Scientist: How does a small helical protein grip a site made mostly of loops, where greasy side chains lie among charges and exposed backbone groups? The target is a blue (type 1) copper domain-containing protein from Hyphomicrobiales.

Its sequence is: MRPYVLAACLTVMPLTAAYADAVEVVATPASASGEITEIAIKDMAYGPANVKVKRGTIVRWKNDDEVAHNVQLRGGPAKGWDKAQGPMLNKDESYALKFNEAGSYKYICTPHSIAMKGEVIVE

Our 67-residue minibinder starts as: SKEAKKLFEEFKKAADDMDPASLESEFPAIARKLKKLLENGNLSPEEYAKYIYDFKMMLEKKKKKSQ

Co-folded model of the target and the binder:
């Protein structure tokens, strides 16, 4: 007869997500909720190109151009972030980032880096 | 126009570090920005035509040198 030791499977409560990254990609941009700031991508430009938002704000870009565009973060707390370059957005597609850390986040459109620039200032 | 001159100088600097195809993909956005400067009175029609020509010629020179 072998005694069974029921190791109390310690239900380790993995409350391990105590820190949010400085910036998070929003998985479902079109259905995002909370405080949202909208930026249109139209006529080879971001409108508005410069915004000030509070920490925790979701910024949502929508491409209204026939030409594809993206958002590539180039500075601030996102420096060196491996997701800094967002996907190319076709017409009517959206992309959203949640900004958790205060700072200046300059960005570009990757293929249009000289003429298409913007900035999100998080306070 | 200071804005157009700055744009032209940035393009010249980028030409040293980009391949011709990447530089070519930049041109539509540059042309749009110059057109907006023209439309809002910050660029004369003569300046606009000159910059468009100069950008195109510089792009063509880079494409030929890379071949």
């Amino acid at each position: 007869m072998r005694p069974y030791v029921l190791a109390a499977c310690l239900t380790v409560m993995p409350l391990t997500a105590a820190y949010a990254d400085a910036v998070e990609v929003v998985a479902t941009p079109a259905s995002a909720s909370g405080e949202i700031t909208e930026i249109a991508i139209k006529d080879m430009a971001y409108g508005p190109a410069n915004v000030k938002v509070k920490r925790g704000t979701i910024v949502r870009w929508k491409n209204d151009d026939e030409v594809a565009h993206n958002v590539q973060l180039r500075g601030g707390p996102a420096k060196g972030w491996d997701k800094a370059q967002g996907p190319m957005l076709n017409k009517d597609e959206s992309y959203a980032l949640k900004f958790n850390e205060a700072g200046s986040y300059k960005y570009i459109c990757t293929p249009h880096s000289i003429a298409m620039k913007g900035e999100v200032i998080v306070e | 126009s200071k804005e157009a001159k700055k744009l032209f100088e940035e393009f010249k600097k980028a030409a040293d570090d980009m391949d011709p195809a990447s530089l070519e993909s930049e041109f539509p956005a540059i042309a749009r920005k110059l057109k907006k400067l023209l439309e809002n009175g910050n660029l004369s029609p003569e300046e606009y035509a000159k910059y468009i020509y100069d950008f195109k010629m510089m792009l063509e020179k880079k494409k030929k040198k890379s071949q």

Colleague: The structures and binding effects here all come from computational prediction, not laboratory measurement. The binder's first helix meets target Ile114 and Lys117. Its second lies along the target loop from Pro111 to Ile114 and reaches target Asp43 and Met44. Each candidate is built on the running best and compared with it.

Scientist: Take binder lysine 33 to alanine. The lysine, in the second helix, only grazes target Ala115.

Colleague: The mutation is predicted to diminish binding, and no reliable binding arrangement emerges. So faint a contact doesn't explain that.

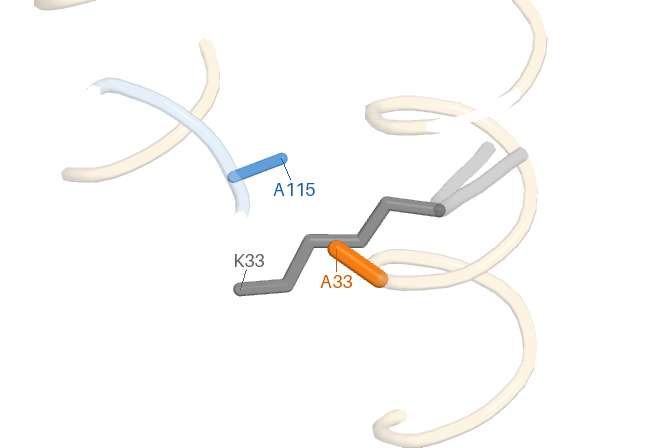
Lysine 33 to alanine near target Ala115, with the old side chain gray, the new one orange and target residues blue. Dashes in these pictures mark polar contacts in a single prediction; the text counts only contacts that most of the models share.

Scientist: What about alanine 49 to aspartate, in the third helix? The alanine has no stable contact with the target.

Colleague: Predicted binding is greatly improved, making this the running best. The aspartate makes no stable contact either, but binder Lys36 gains a hydrogen bond to the backbone of target Asp43. The effect seems indirect, and the contacts don't reveal its mechanism.

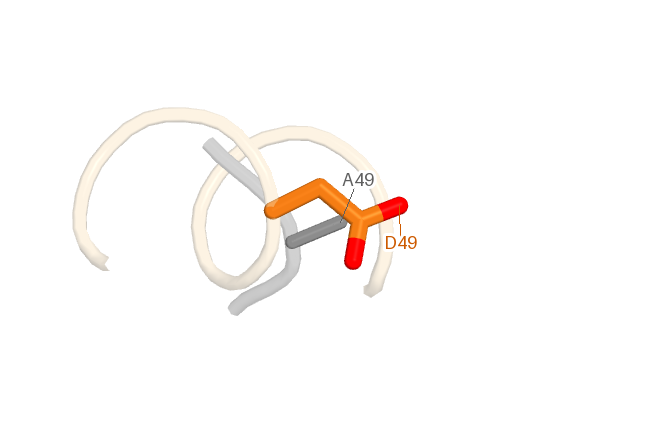
Alanine 49 to aspartate, with no target residue close enough to draw.

Scientist: Arg32, in the second helix, rests against target Asp43 and Met44 and forms a salt bridge with the aspartate. Suppose we change arginine 32 to alanine.

Colleague: The calculation strongly disfavors it. Alanine keeps only the Met44 contact, and binder Lys36 loses its hydrogen bond, although binder Lys33 gains one to the backbone of target Ala115. Losing the charge pair is the likely cost.

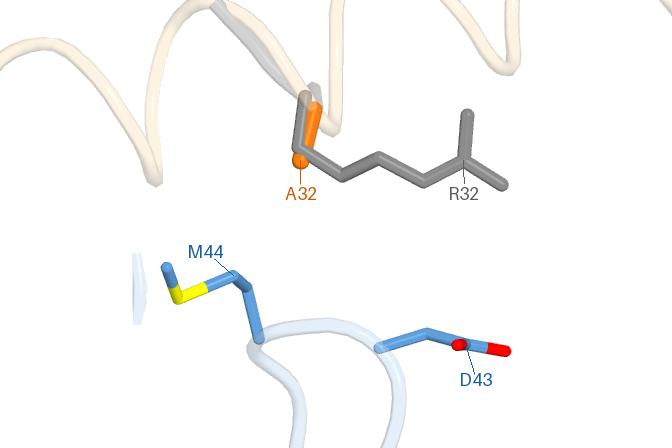
Arginine 32 to alanine beside target Asp43 and Met44.

Scientist: And serine 25 to alanine? This second-helix serine hydrogen-bonds to the backbone of target Pro111.

Colleague: That candidate is predicted to bind far more weakly, with no dependable placement. Alanine lacks the hydroxyl, which presumably helps position this version of the binder.

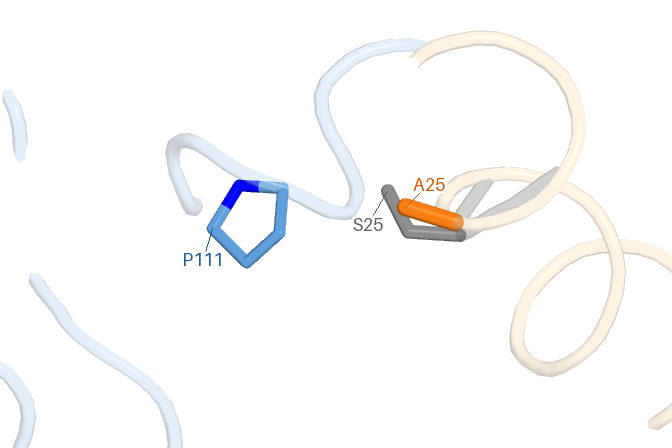
Serine 25 to alanine beside target Pro111.

Scientist: Consider methionine 18 to histidine with glutamate 26 to phenylalanine. Met18, in a loop, brushes target Ser113. Glu26, in the second helix, lies against target His112, Ser113 and Ile114, hydrogen-bonding to the backbone of the last two and to the serine's side chain.

Colleague: By the model, this pair is much less likely to bind, and its position is uncertain. Phenylalanine cannot make those hydrogen bonds, a plausible cause, though the histidine may contribute.

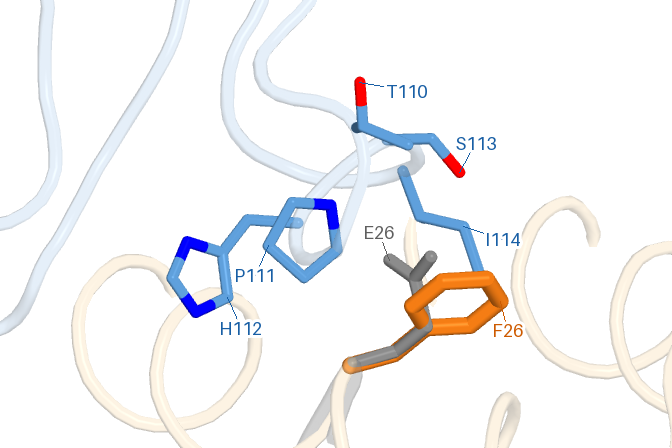
Glutamate 26 to phenylalanine, overlaid on the earlier pose beside target residues Thr110 through Ile114.

Scientist: In the first helix, Leu7 and Phe11 both press against target Ile114. What of leucine 7 to lysine plus phenylalanine 11 to alanine?

Colleague: Predicted binding is sharply reduced, and no convincing complex forms. Adding a charge and removing a ring probably spoils the nonpolar cover around the isoleucine, but their shares can't be separated.

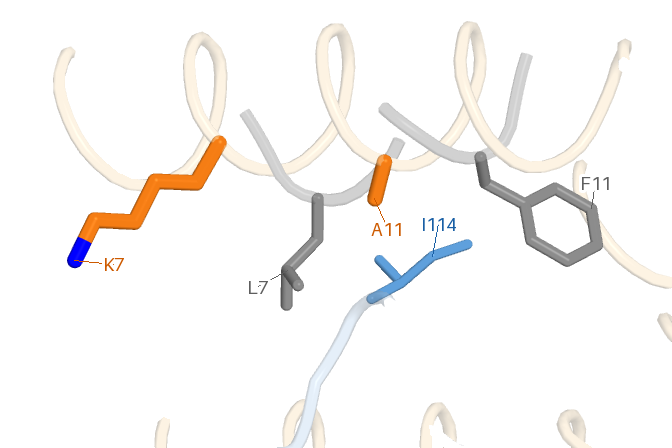
Leucine 7 to lysine and phenylalanine 11 to alanine, overlaid on the earlier pose at target Ile114.

Scientist: Ile30 contacts that same target isoleucine from the second helix. How does isoleucine 30 to methionine fare?

Colleague: It is strongly disfavored by the calculation, which finds no trustworthy arrangement. Both residues are hydrophobic, so shape may matter: a flexible, unbranched chain may fit less snugly.

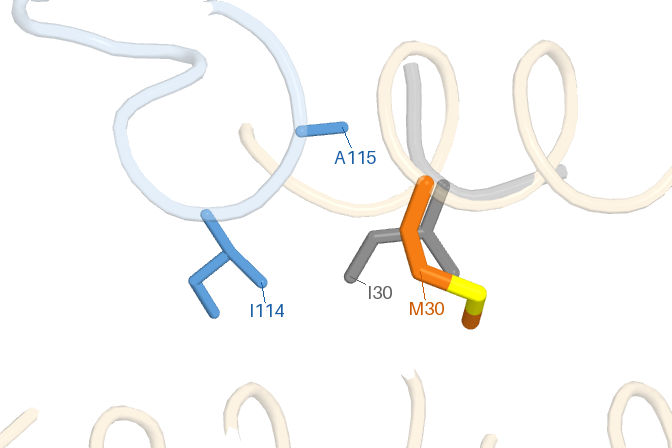
Isoleucine 30 to methionine, overlaid on the earlier pose near target Ile114 and Ala115.

Scientist: Take glutamate 10 to glutamine with lysine 33 to tryptophan. Glu10, in the first helix, touches target Ile114 and forms a salt bridge with target Lys117. Lys33 now rests on target Ala115.

Colleague: Together they are predicted to diminish binding greatly, leaving the pose unresolved. Glutamine gives up the charge pair and tryptophan may crowd the interface; either could be responsible.

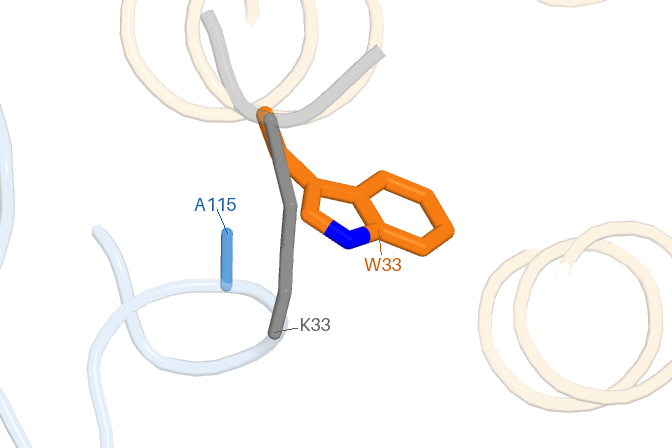
Lysine 33 to tryptophan, overlaid on the earlier pose near target Ala115.

Scientist: What about glutamate 26 to arginine with isoleucine 30 to alanine? The glutamate bonds to the target's Ser113 and Ile114, and the isoleucine leans on Ile114.

Colleague: This candidate is far less likely to bind, by the model, and has no credible placement. Arginine is longer and cannot accept the same hydrogen bonds, while alanine may leave a gap. The pairing hides which matters more.

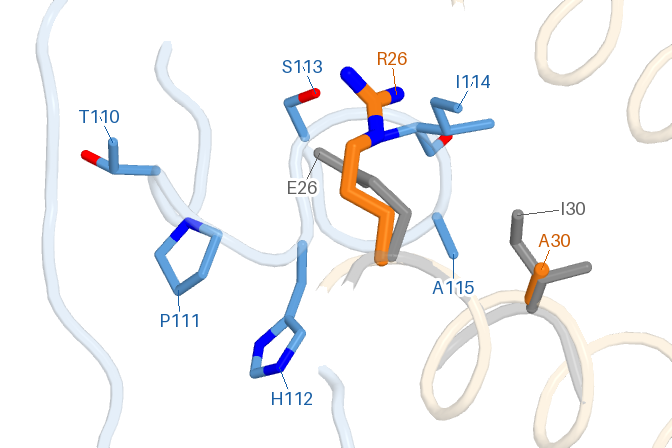
Glutamate 26 to arginine and isoleucine 30 to alanine, overlaid on the earlier pose along target Thr110 through Ala115.

Scientist: Lys36, in the second helix, touches target Asp43 and hydrogen-bonds to its backbone. What does lysine 36 to glutamate do?

Colleague: Predicted binding is reduced. The glutamate holds no lasting contact with the target, probably because it cannot donate that bond and is repelled by the aspartate.

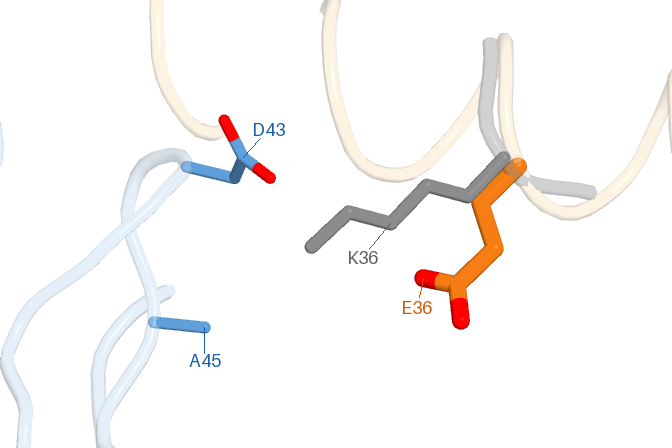
Lysine 36 to glutamate near target Asp43 and Ala45.

Scientist: Suppose we combine glutamate 26 to aspartate with lysine 36 to glycine. The old residues bond to the target's Ser113 and Ile114, and to its Asp43, respectively.

Colleague: The combination is predicted to bind much more weakly, without a well-defined pose. Aspartate may be too short to reach the loop, while glycine removes a donor and can loosen a helix. Neither can be blamed alone.

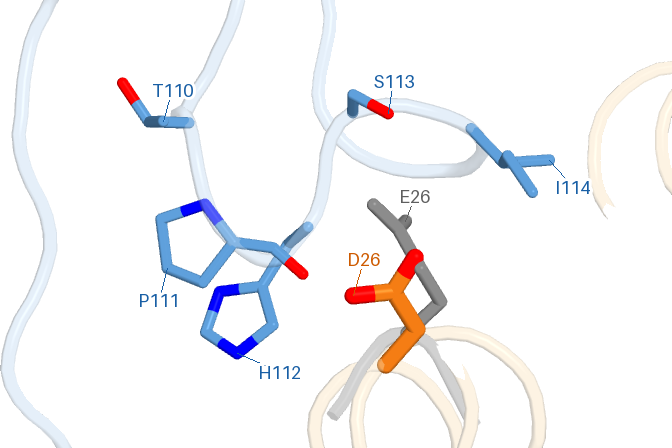
Glutamate 26 to aspartate, overlaid on the earlier pose beside target Thr110 through Ile114.

Scientist: And leucine 7 to tyrosine, where the leucine sits against target Ile114?

Colleague: The calculation disfavors it heavily and cannot place the binder reliably. A large ring with a polar tip may not fit the space that leucine fills.

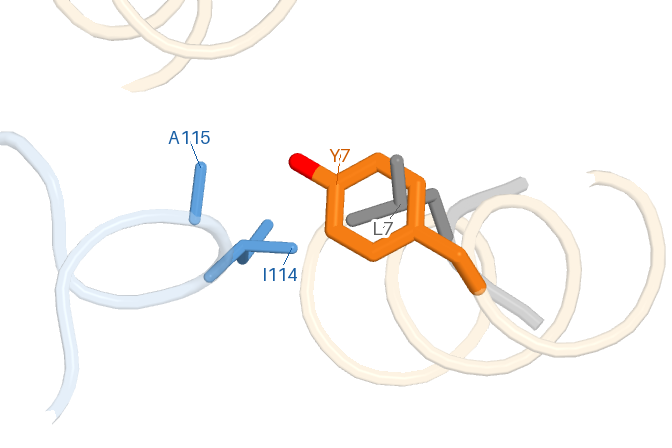
Leucine 7 to tyrosine, overlaid on the earlier pose near target Ile114 and Ala115.

Scientist: Consider glutamate 26 to glutamine with proline 28 to methionine. Glu26 has its hydrogen bonds to target Ser113 and Ile114, while Pro28, also in the second helix, just skims target Met44.

Colleague: These mutations are predicted to boost binding greatly, and both enter the running best. Gln26 keeps those bonds and adds one to the backbone of target Pro111, as binder Ser25 loses its own there. An amide can donate as well as accept, which probably suits this loop. Met28 nestles against target Met44 and Val67, and binder Lys33 gains a bond to the backbone of target Ala115. This comparison alone can't divide the credit.

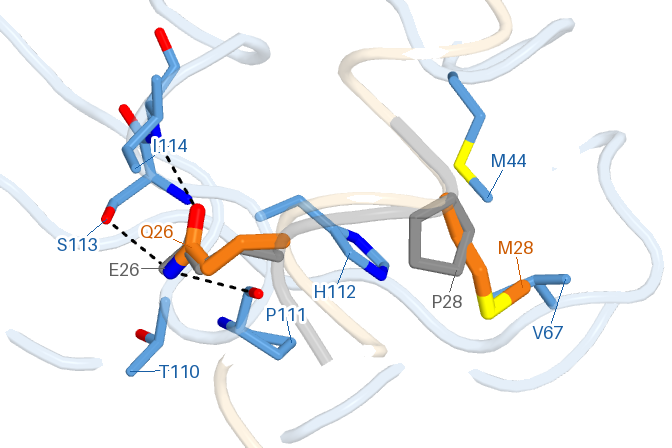
Glutamate 26 to glutamine and proline 28 to methionine, with target Met44, Val67 and Thr110 through Ile114.

Scientist: Ala29, in the second helix, is tucked against target Met44 and His112. What follows from alanine 29 to glycine?

Colleague: A large reduction in predicted binding. Glycine only grazes target Met44 and Ala115. Binder Met28 loses both its contacts and binder Leu7 loses one with target Ala115, though binder Arg32 gains a salt bridge to target Asp65. The methyl group probably seats the helix and keeps it firm.

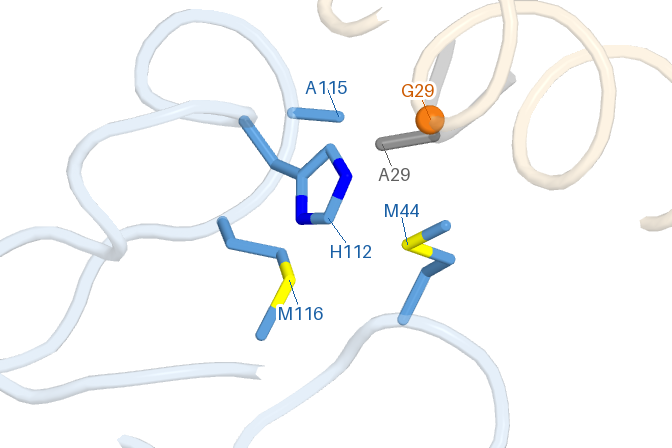
Alanine 29 to glycine among target Met44, His112, Ala115 and Met116.

Scientist: Take glutamine 26 to methionine with arginine 32 to tyrosine. The glutamine bonds to target Pro111, Ser113 and Ile114; the arginine pairs with target Asp43.

Colleague: By the model, this candidate is much less likely to bind. Met26 touches the loop without hydrogen bonds, and Tyr32 replaces the salt bridge with a hydrogen bond. Binder Leu7, Met28 and Lys36 also lose interactions. Mere contact seems a poor substitute for polar matching, though neither mutation is isolated.

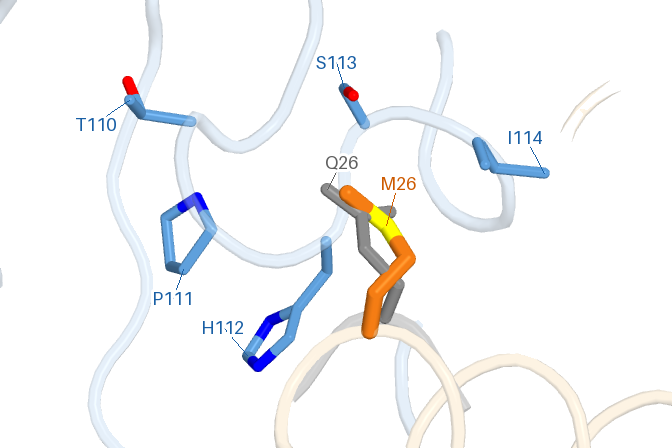
Glutamine 26 to methionine beside target Thr110 through Ile114.

Scientist: Leu7 currently touches both Ile114 and Ala115 on the target. How about leucine 7 to aspartate?

Colleague: It is predicted to bind more weakly. Aspartate retains only the Ile114 contact, and a short, charged side chain probably suits this nonpolar patch poorly.

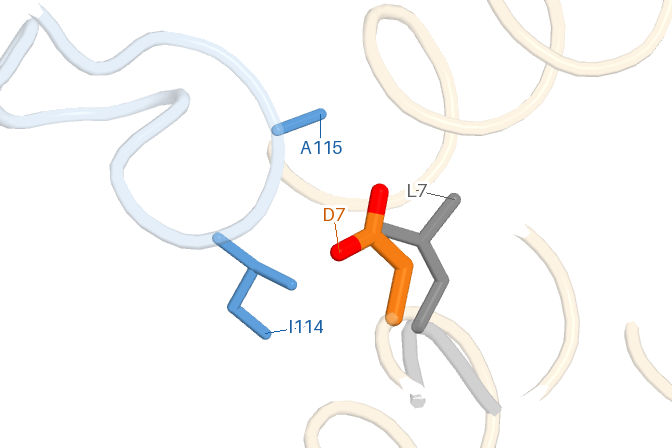
Leucine 7 to aspartate near target Ile114 and Ala115.

Scientist: What of glutamine 26 to tyrosine with alanine 29 to arginine? Gln26 bonds along the target's Pro111 loop, and Ala29 meets target Met44 and His112.

Colleague: The pair is strongly disfavored by the calculation, with no clear docking position. Both add bulk where the helix lies close to the target, so crowding by either is plausible.

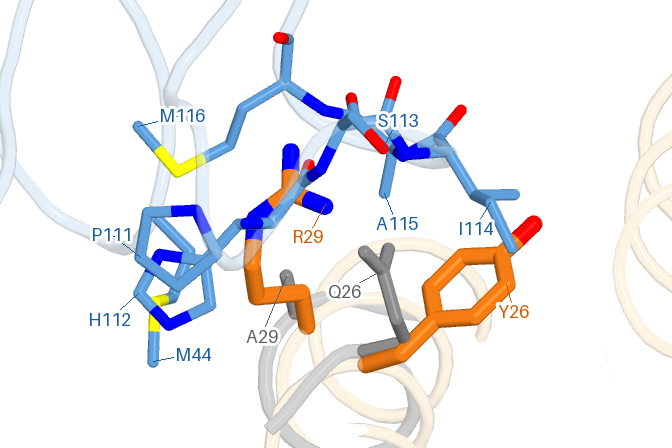
Glutamine 26 to tyrosine and alanine 29 to arginine, overlaid on the earlier pose with target Met44 and Pro111 through Met116.

Scientist: And glutamine 26 to glutamate on its own, keeping Met28? The glutamine bonds to the backbone of target Pro111, Ser113 and Ile114.

Colleague: Predicted binding is greatly reduced. Glutamate keeps the Ser113 and Ile114 bonds but not the one to Pro111, and binder Leu7, Met28 and Lys36 lose interactions. This isolates glutamine's value alongside Met28. Proline's backbone offers only a carbonyl acceptor, so the amide's ability to donate is the likely reason.

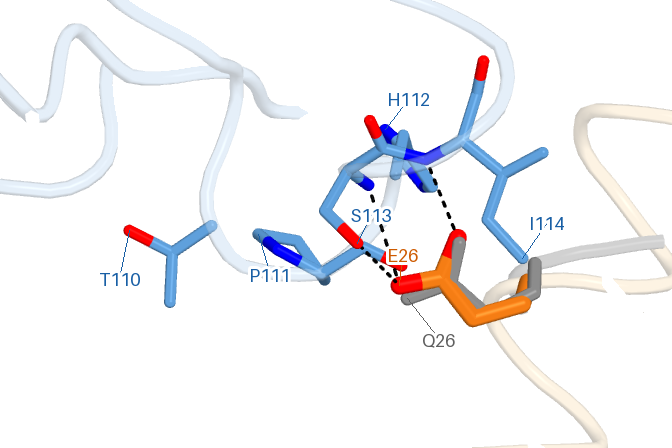
Glutamine 26 to glutamate beside target Thr110 through Ile114.

Scientist: What does lysine 36 to arginine do? The lysine touches target Asp43 and bonds to its backbone.

Colleague: The calculation favors it, and it becomes the running best. Arginine keeps the backbone bond and adds a salt bridge to Asp43, probably because its broad guanidinium group can serve both. Binder Ala29 gains contact with target Met116, while binder Lys33 loses its bond to target Ala115.

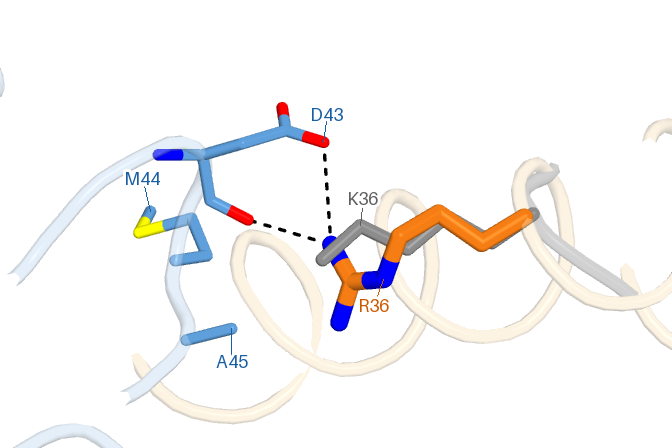
Lysine 36 to arginine near target Asp43, Met44 and Ala45.

Scientist: Which design comes out best overall?

Colleague: That one, carrying Gln26, Met28, Arg36 and Asp49. It is predicted to bind far more tightly than the start, with a confidently modelled interface.

Its sequence is: SKEAKKLFEEFKKAADDMDPASLESQFMAIARKLKRLLENGNLSPEEYDKYIYDFKMMLEKKKKKSQ

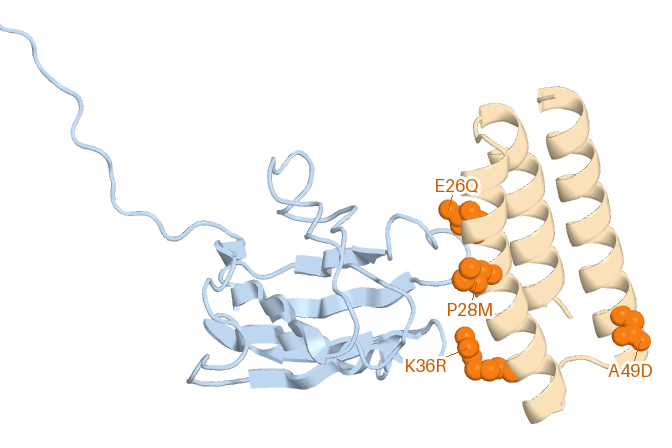
The whole final complex, with the target pale blue, the binder pale orange and side chains that differ from the start as orange spheres.

Scientist: So what does this target want from a binder?

Colleague: The predictions favor a fitted hydrophobic cover for target Ile114, supplied by binder Leu7, Phe11 and Ile30. At binder position 26 they favor glutamine, which both donates and accepts hydrogen bonds along the target loop. Target Asp43 is best met by positive side chains, the arginines at binder positions 32 and 36. Binder Ala29 fits closely against target Met44, His112 and Met116. Binder Met28 on target Met44 and Val67, and binder Glu10 opposite target Lys117, complete the interface with Lys33, though the individual worth of Met28 and Glu10 is untested. Binder Asp49 is favored without touching the target.

The predictions argue against glutamate at binder position 26 or 36, alanine at 32 or 33, glycine at 29, methionine at 30, and either aspartate or tyrosine at 7. Even a substitute of similar chemistry needs the shape and hydrogen-bonding groups to match its patch of the target.